The target is an anti-sigma factor antagonist from Acidobacteriota.

Target sequence: MLDIKERQTGDVTILDLEGSIIMGGGSARLRETVRRLIGQDRKNVVLNLADVKYIDSSGVGELVSSSVALGRASGYLKLLNLHGKVEEVLTLSSLLPFFELYEGESGKAKSDN

Starting antibody Fv, with heavy chain (HC) and light chain (LC) each numbered sequentially: VH: QVQLQQSGPGLVKPSGTLSLTCAVSGASVSDLAAWSWVRQSPGRGLEWIGGIHGGILTKYSPSLKSRVTMSVDQPKNQFSLHLTSVTAADTAVYYCARRPGRFEYWGQGTLVTVSS VL: DIQLTQSPSSLSVSVGDRVTITCRASQAIRKYLAWYQQKPGKAPKLLLYAASKLGSGVPSRFSGSGSGTDFTLTISSLQPEDFATYYCQHHKNGAFFGGGTKVEIK

In silico complex, binder last:
């Protein structure tokens, strides 16, 4: 349900996500990927959400857990191209204040509707 | 119904630690929601101090980050604020709050005075 | 840090007036903005979230608009219970408040 492609730009790992971050597959795949990156001392992670269609409570819980794990490793989790249903879910769960949000393909902030 | 009840001392000595607790009924502090602290003084209006999401993910205001800790006590269903090295500038009414979706719940407010 | 500047800092108005309050962000925040009403001695009350969506139980005379950096709260016909201080708050990388706008009886 979730395909993850990794890109490296300097000391930042960008995870290009496609599909859904949900119980039974997508959440577990994201958890495994983030934990592997931490084990490799790759702790500055950006999630590219441009092709993510849906997130459930398991997926929300994984965003929270992964952010905590990366923070404990002295890294971060940042979100790129948040939109659509995922944006709605994060808004309603009051999670937006806890993340830095970016737009665009280069990771530069493009703060516009 | 979710209710937030604040407790903690209203007087703190300079350089001491301000400690407040917010007891939660009608919801769990481990719910995927933001549990926040906000303060208000005449000179600064409303000021967001920070929050804890899902009981584990914290975010603090950069201006207070070096002095602030927030935590959850799951057995007691409470969340707490600790602010160290206080000065008179920290005198304010402190509120705890919870926001799930389009609903928002606030504690009753606690006036904390920093004075010798 | 994203700063919010509210205008005006205070208003003197009459019951029935149309009231407009603005909030300007130092950086674009899409629609990640909330509006609060606060009366003396009380906790703030959520009016609007996501710039324009009504909070629970909020009368329809309150409306909001804007996206990016410029946001407006409108009270279409002021009622006696609407004399209060109004705050905007953004929800992008933190949750900071504007300085407030006090709406007073003329």
């Amino acid at each position: 349900m979730l395909d993850i492609k990794e890109r490296q730009t300097g000391d930042v790992t960008i995870l290009d996500l496609e599909g859904s971050i949900i119980m039974g597959g997508g959440s577990a795949r994201l958890r495994e990927t983030v934990r592997r990156l931490i084990g490799q001392d790759r702790k500055n992670v950006v999630l590219n959400l441009a092709d993510v269609k849906y997130i459930d409570s398991s997926g929300v819980g994984e965003l929270v857990s992964s952010s905590v794990a990366l923070g404990r490793a002295s890294g971060y989790l940042k979100l790129l191209n948040l939109h659509g249903k995922v944006e709605e879910v994060l808004t309603l769960s009051s999670l937006l204040p806890f993340f830095e949000l970016y737009e665009g393909e280069s990771g530069k902030a493009k703060s516009d509707n | 119904q979710v209710q937030l009840q604040q407790s903690g001392p209203g007087l703190v000595k300079p350089s001491g630690t301000l400690s407040l607790t917010c007891a939660v009924s009608g919801a769990s502090v481990s719910d995927l929601a933001a549990w926040s602290w906000v303060r208000q003084s005449p000179g600064r209006g409303l000021e967001w101090i920070g929050g804890i999401h899902g009981g584990i993910l914290t975010k603090y205001s950069p201006s207070l980050k070096s002095r602030v800790t927030m935590s959850v006590d799951q057995p007691k269903n409470q969340f707490s604020l600790h602010l160290t090295s206080v000065t008179a500038a920290d005198t304010a009414v402190y509120y705890c709050a919870r926001r799930p979706g389009r609903f928002e719940y606030w504690g009753q407010g606690t006036l904390v005075t920093v004075s010798s | 840090d994203i700063q919010l500047t509210q205008s005006p800092s205070s208003l003197s108005v009459s019951v029935g007036d149309r009231v407009t309050i603005t909030c300007r962000a130092s950086q674009a925040i899409r629609k990640y903005l909330a509006w609060y009403q606060q009366k003396p001695g009380k906790a703030p009350k959520l009016l609007l979230y996501a710039a324009s969506k009504l909070g629970s139980g909020v009368p329809s005379r309150f409306s909001g608009s804007g996206s990016g950096t410029d946001f407006t709260l409108t009270i279409s016909s002021l009622q006696p219970e609407d004399f209060a201080t109004y705050y905007c708050q953004h929800h992008k990388n933190g949750a900071f408040f504007g300085g407030g706008t006090k709406v007073e009886i003329k």

All structures are computed, and whether a substitution strengthens, weakens or preserves binding is likewise predicted rather than measured.

## Design 1: LC G94→Y

LC G94, in CDR-L3, makes a backbone-to-backbone hydrogen bond with target P97. Assuming the binder acquires G94→Y, the complex is predicted to be much less stable. The tyrosine only grazes P97 and the bond disappears. HC K59 gains a hydrogen bond to the P97 backbone, but other HC contacts with target S67, S93 and F98 are lost. The loop probably needs glycine's small size or flexibility.

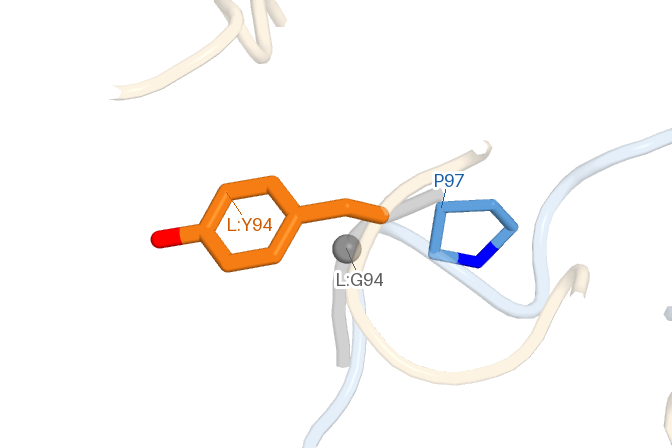
LC G94→Y near target P97, with the old side chain gray, the new one orange and target residues blue. These views use one predicted model apiece and draw its polar contacts as dashes; the text goes by what most predictions agree on, which may be fewer bonds.

## Design 2: HC P100→L

HC P100, in CDR-H3, lightly brushes target L92 and S94. Were the binder to take on P100→L, the expected result would be improved binding. The leucine packs against target S93, and LC Y49 reaches target T91, although HC L32 leaves target S57. The longer side chain may fill space that proline leaves empty. This design becomes the current lead.

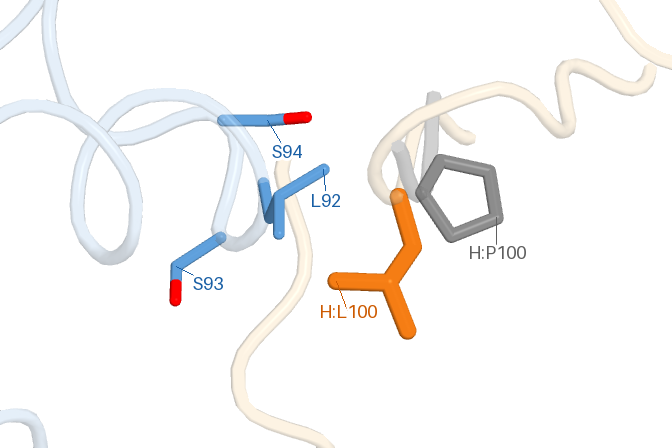
HC P100→L with target L92, S93 and S94.

## Design 3: HC R102→P

HC R102, also in CDR-H3, has no persistent contact with the target. Bearing R102→P, the binder is predicted to bind far less strongly than the current lead. No reliable binding arrangement emerges, so contacts cannot explain the result. Proline may distort the backbone beside HC G101, which hydrogen bonds to target L92.

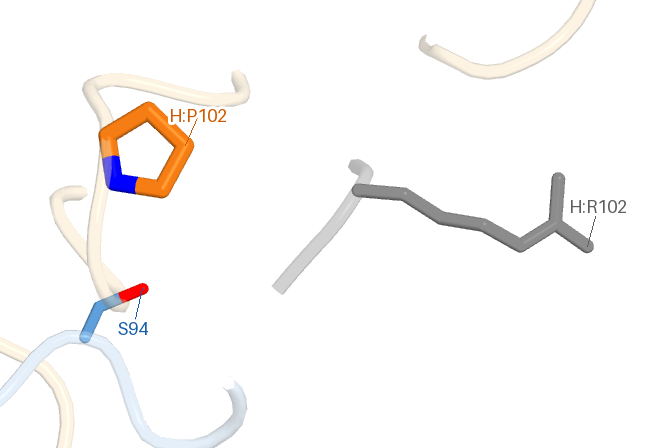
HC R102→P, overlaid on the earlier design's pose, near target S94.

## Design 4: HC A33→R

HC A33, in CDR-H1, sits at the fringe of target S93. With A33→R, the modelled binder holds the target more loosely. Arginine adds no firm contact, while HC L100, HC G101 and LC Y49 lose contacts with target S93, S94 and T91, respectively. Its bulk may displace neighboring CDR-H3.

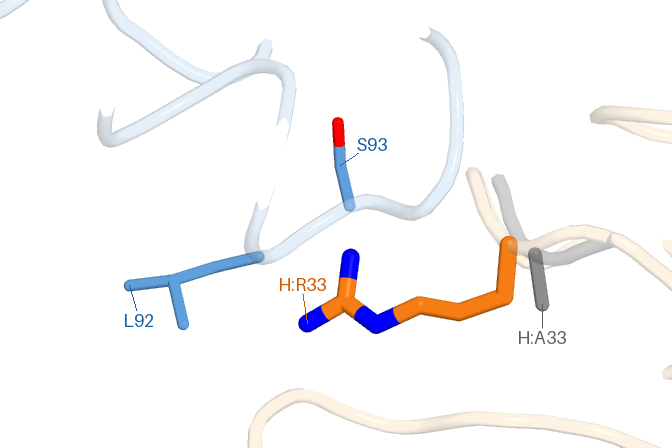
HC A33→R beside target L92 and S93.

## Design 5: HC K59→L

HC K59, in CDR-H2, packs against target F98. Should K59→L be made, recognition of the target is predicted to deteriorate sharply. Leucine still meets F98, but HC L57 loses target S67 and LC A95 loses target P97. A branched side chain may fit less easily than slender lysine, even against an aromatic ring.

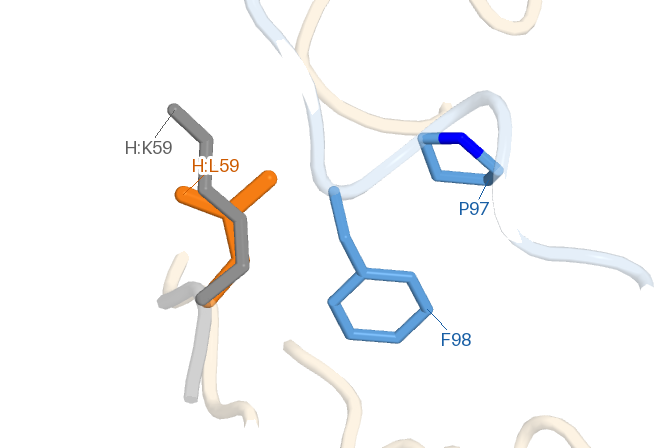
HC K59→L with target P97 and F98.

## Design 6: HC R99→L

HC R99, in CDR-H3, hydrogen bonds to target S94 through its backbone. In simulations, the R99→L variant binds about as favorably as the current lead. Leucine keeps the bond, which does not use the side chain. HC H53 and L100 gain contacts with target S94, while contacts with target T91, L92 and S93 are lost, and these changes appear to cancel. The current lead retains R99.

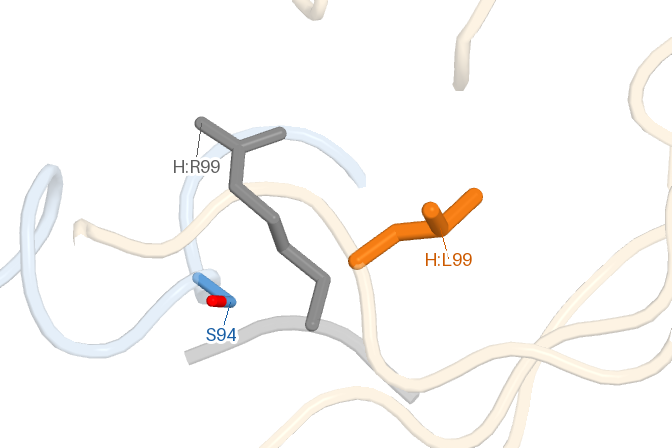
HC R99→L beside target S94.

## Design 7: LC R30→G

LC R30, in CDR-L1, forms salt bridges with target E87 and E103 and a hydrogen bond to the backbone of target L82. Assuming the binder acquires R30→G, the modelled complex is less stable. Glycine keeps none of these interactions, which suggests that this acidic patch rewards a long, positively charged side chain.

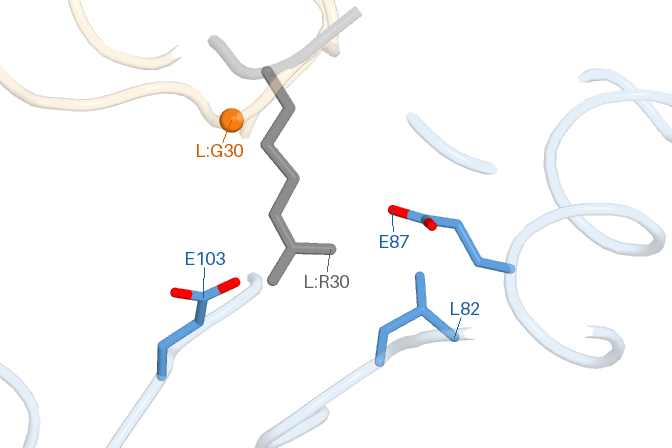
LC R30→G with target L82, E87 and E103.

## Design 8: HC G51→V

HC G51, in CDR-H2, makes only glancing contact with target F98. Were the binder to take on G51→V, a large loss of binding would be expected. The variant has no dependable modelled arrangement on the target. There may be too little room here for a branched side chain.

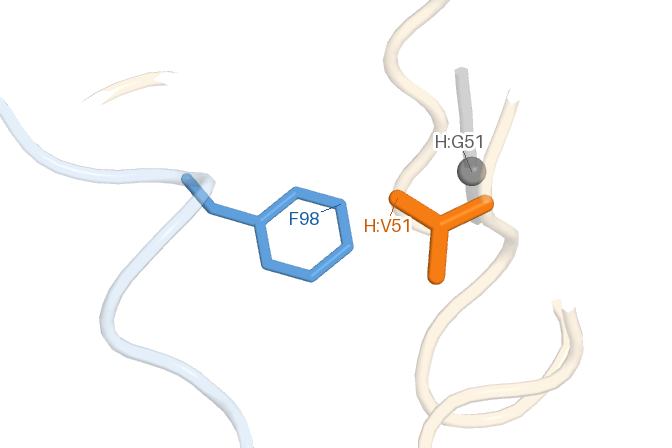
HC G51→V near target F98.

## Design 9: HC G51→T

The same glycine beside target F98 now becomes threonine, a polar residue shaped like valine. Bearing G51→T, the binder is predicted to bind far less strongly. Threonine packs on F98, and HC H53 and K59 gain contacts with target S94 and P97. However, HC A34 loses F98, and HC L57 loses target S67 and F99. Taken with valine, this points to crowding rather than polarity.

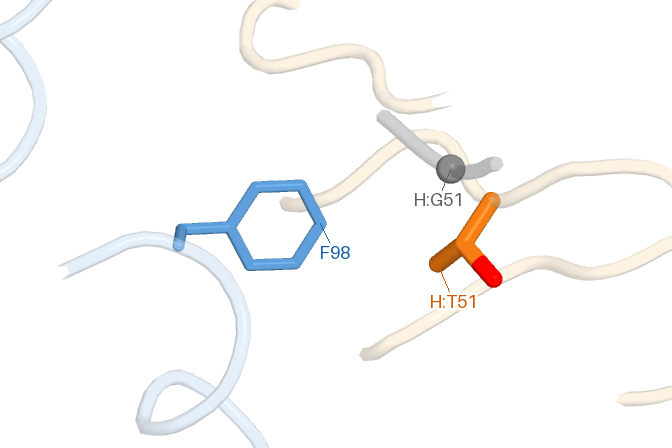
HC G51→T near target F98.

## Design 10: LC A95→G

LC A95, in CDR-L3, rests against target P97. With A95→G, the modelled binder holds the target more loosely. The P97 contact vanishes, as does that between LC N93 and target E100. Alanine's methyl group probably both covers the proline ring and steadies the loop.

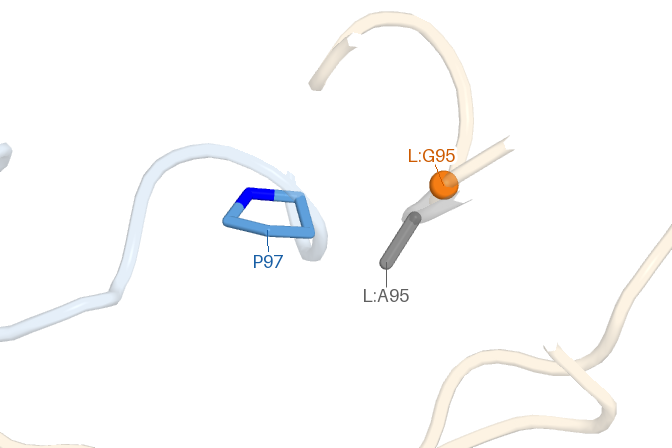
LC A95→G beside target P97.

## Design 11: LC N93→D

LC N93, in CDR-L3, packs against target E100. Should N93→D be made, predicted recognition deteriorates greatly. Aspartate makes no lasting contact, the binder shifts, and LC G94 and A95 both release target P97. The shape of the side chain hardly changes, so repulsion from the negatively charged E100 is the likely cause.

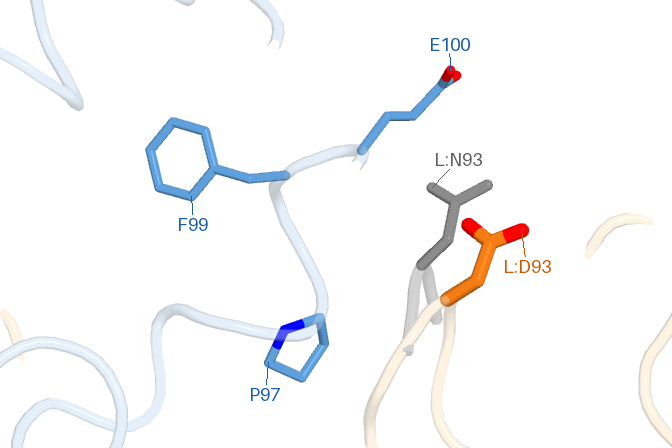
LC N93→D with target P97, F99 and E100.

## Design 12: HC L57→R

HC L57, in CDR-H2, nestles among target V64, S67, V68, F98 and F99. In simulations, the L57→R variant binds far less favorably than the current lead. Its placement on the target is uncertain, but burying a charge in this largely hydrophobic patch would plausibly be costly.

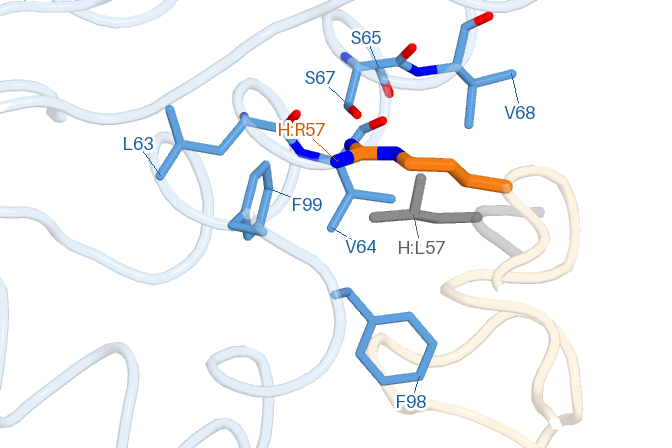
HC L57→R, overlaid on the earlier design's pose, among target L63, V64, S65, S67, V68, F98 and F99.

## Design 13: LC Y32→F

LC Y32, in CDR-L1, hydrogen bonds to target E87 and packs against E87, L96 and L101 of the target. Assuming the binder acquires Y32→F, the complex is predicted to be much less stable. No trustworthy arrangement is found. Since phenylalanine lacks only the hydroxyl, the bond to E87 is probably important.

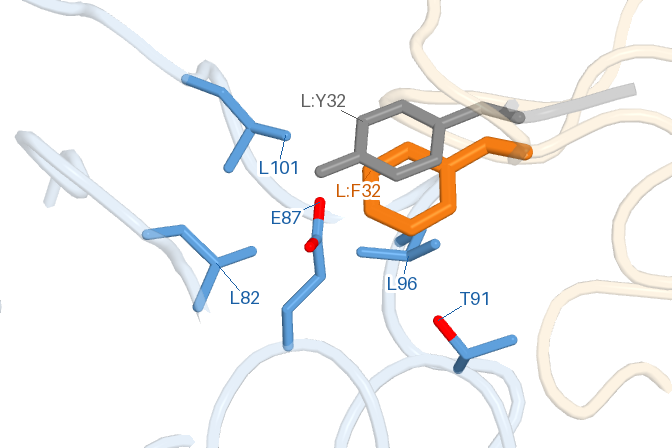
LC Y32→F, overlaid on the earlier design's pose, with target L82, E87, T91, L96 and L101.

## Design 14: HC H53→Y

HC H53, in CDR-H2, hydrogen bonds to the backbone of target S93 and packs on target L95 and F98. Were the binder to take on H53→Y, the expected result would be improved binding. Tyrosine preserves these interactions and adds packing against target V64, S93 and S94. The larger ring seems to fill the site better, outweighing the loss of the HC R99 bond to S94 and the LC Y49 contact with target T91. This design, which also carries HC P100→L, becomes the current lead.

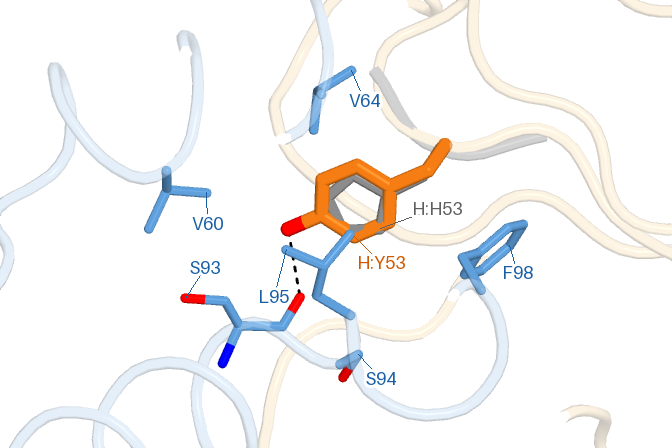
HC H53→Y with target V60, V64, S93, S94, L95 and F98.

## Design 15: LC G94→R

LC G94, whose backbone bonds to target P97, now becomes arginine. Bearing G94→R, the binder is predicted to bind far less strongly than the current lead. Arginine forms a salt bridge with target D112 and a hydrogen bond with target N113, which LC I2 also touches. Yet the P97 bond is gone, and LC R30, Y32 and H91 lose contacts with target L82, E87 and P97, respectively. As with tyrosine, a large side chain seems to disturb the established fit.

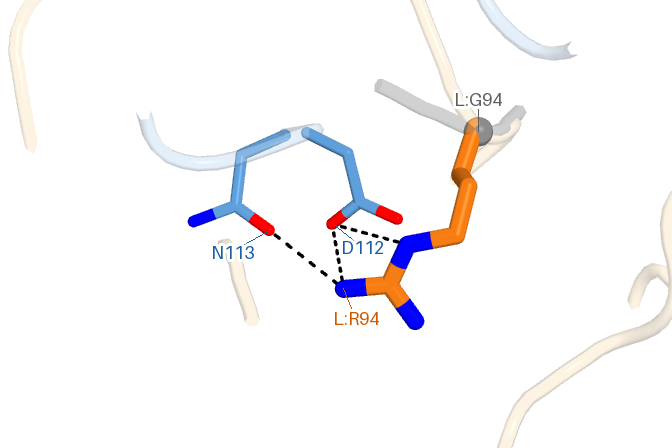
LC G94→R, with the old binder overlaid on the new pose, near target D112 and N113.

## Design 16: HC I52→W

HC I52, in CDR-H2, only skims target F98. With I52→W, the modelled binder holds the target more loosely. Tryptophan comes no more firmly against F98, and LC Y49 regains target T91, so the contacts offer no explanation for the decline.

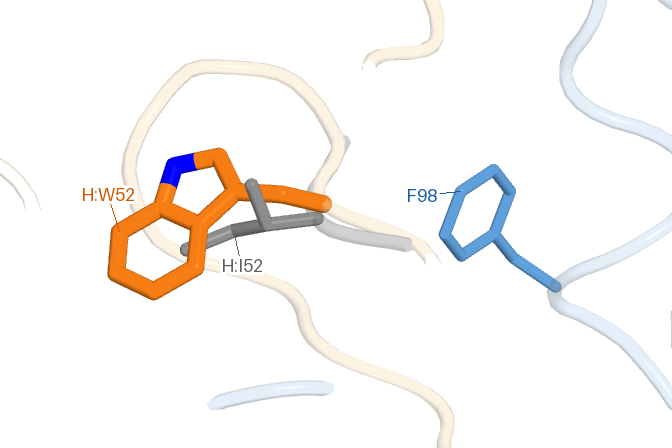
HC I52→W near target F98.

## What the target favors

The best design overall is design 14, which combines HC P100→L and H53→Y. It has a confidently modelled interface and is predicted to bind far better than the starting antibody.

Final sequence: VH: QVQLQQSGPGLVKPSGTLSLTCAVSGASVSDLAAWSWVRQSPGRGLEWIGGIYGGILTKYSPSLKSRVTMSVDQPKNQFSLHLTSVTAADTAVYYCARRLGRFEYWGQGTLVTVSS VL: DIQLTQSPSSLSVSVGDRVTITCRASQAIRKYLAWYQQKPGKAPKLLLYAASKLGSGVPSRFSGSGSGTDFTLTISSLQPEDFATYYCQHHKNGAFFGGGTKVEIK

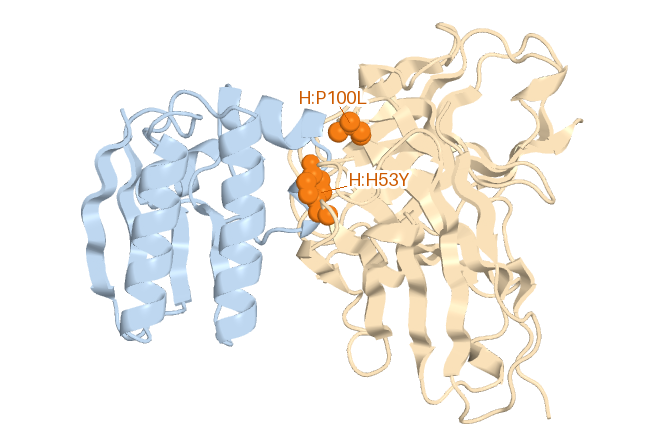
The final complex, with the target pale blue, the binder pale orange and side chains that differ from the start as orange spheres.

The predictions favor uncharged packing against the target's helical surface around V64, V68, S93, L95 and F98. HC L57 supplies an aliphatic side chain, HC Y53 a large ring that can also hydrogen bond, and HC L100 extra reach toward S93. Against the target's acidic residues, they favor a positive charge at LC R30, a hydroxyl-bearing ring at LC Y32 and a neutral amide at LC N93.

Close approach also appears to matter. The backbones of HC G101 and LC G94 bond to target L92 and P97, and the small LC A95 covers P97. The predictions disfavor large side chains at LC G94 and HC A33, branching at HC G51 and K59, tryptophan at HC I52 and proline at HC R102. They also argue against a positive charge in the hydrophobic patch or a negative one beside target E100. A new contact tends to be favored only when the surrounding fit largely survives.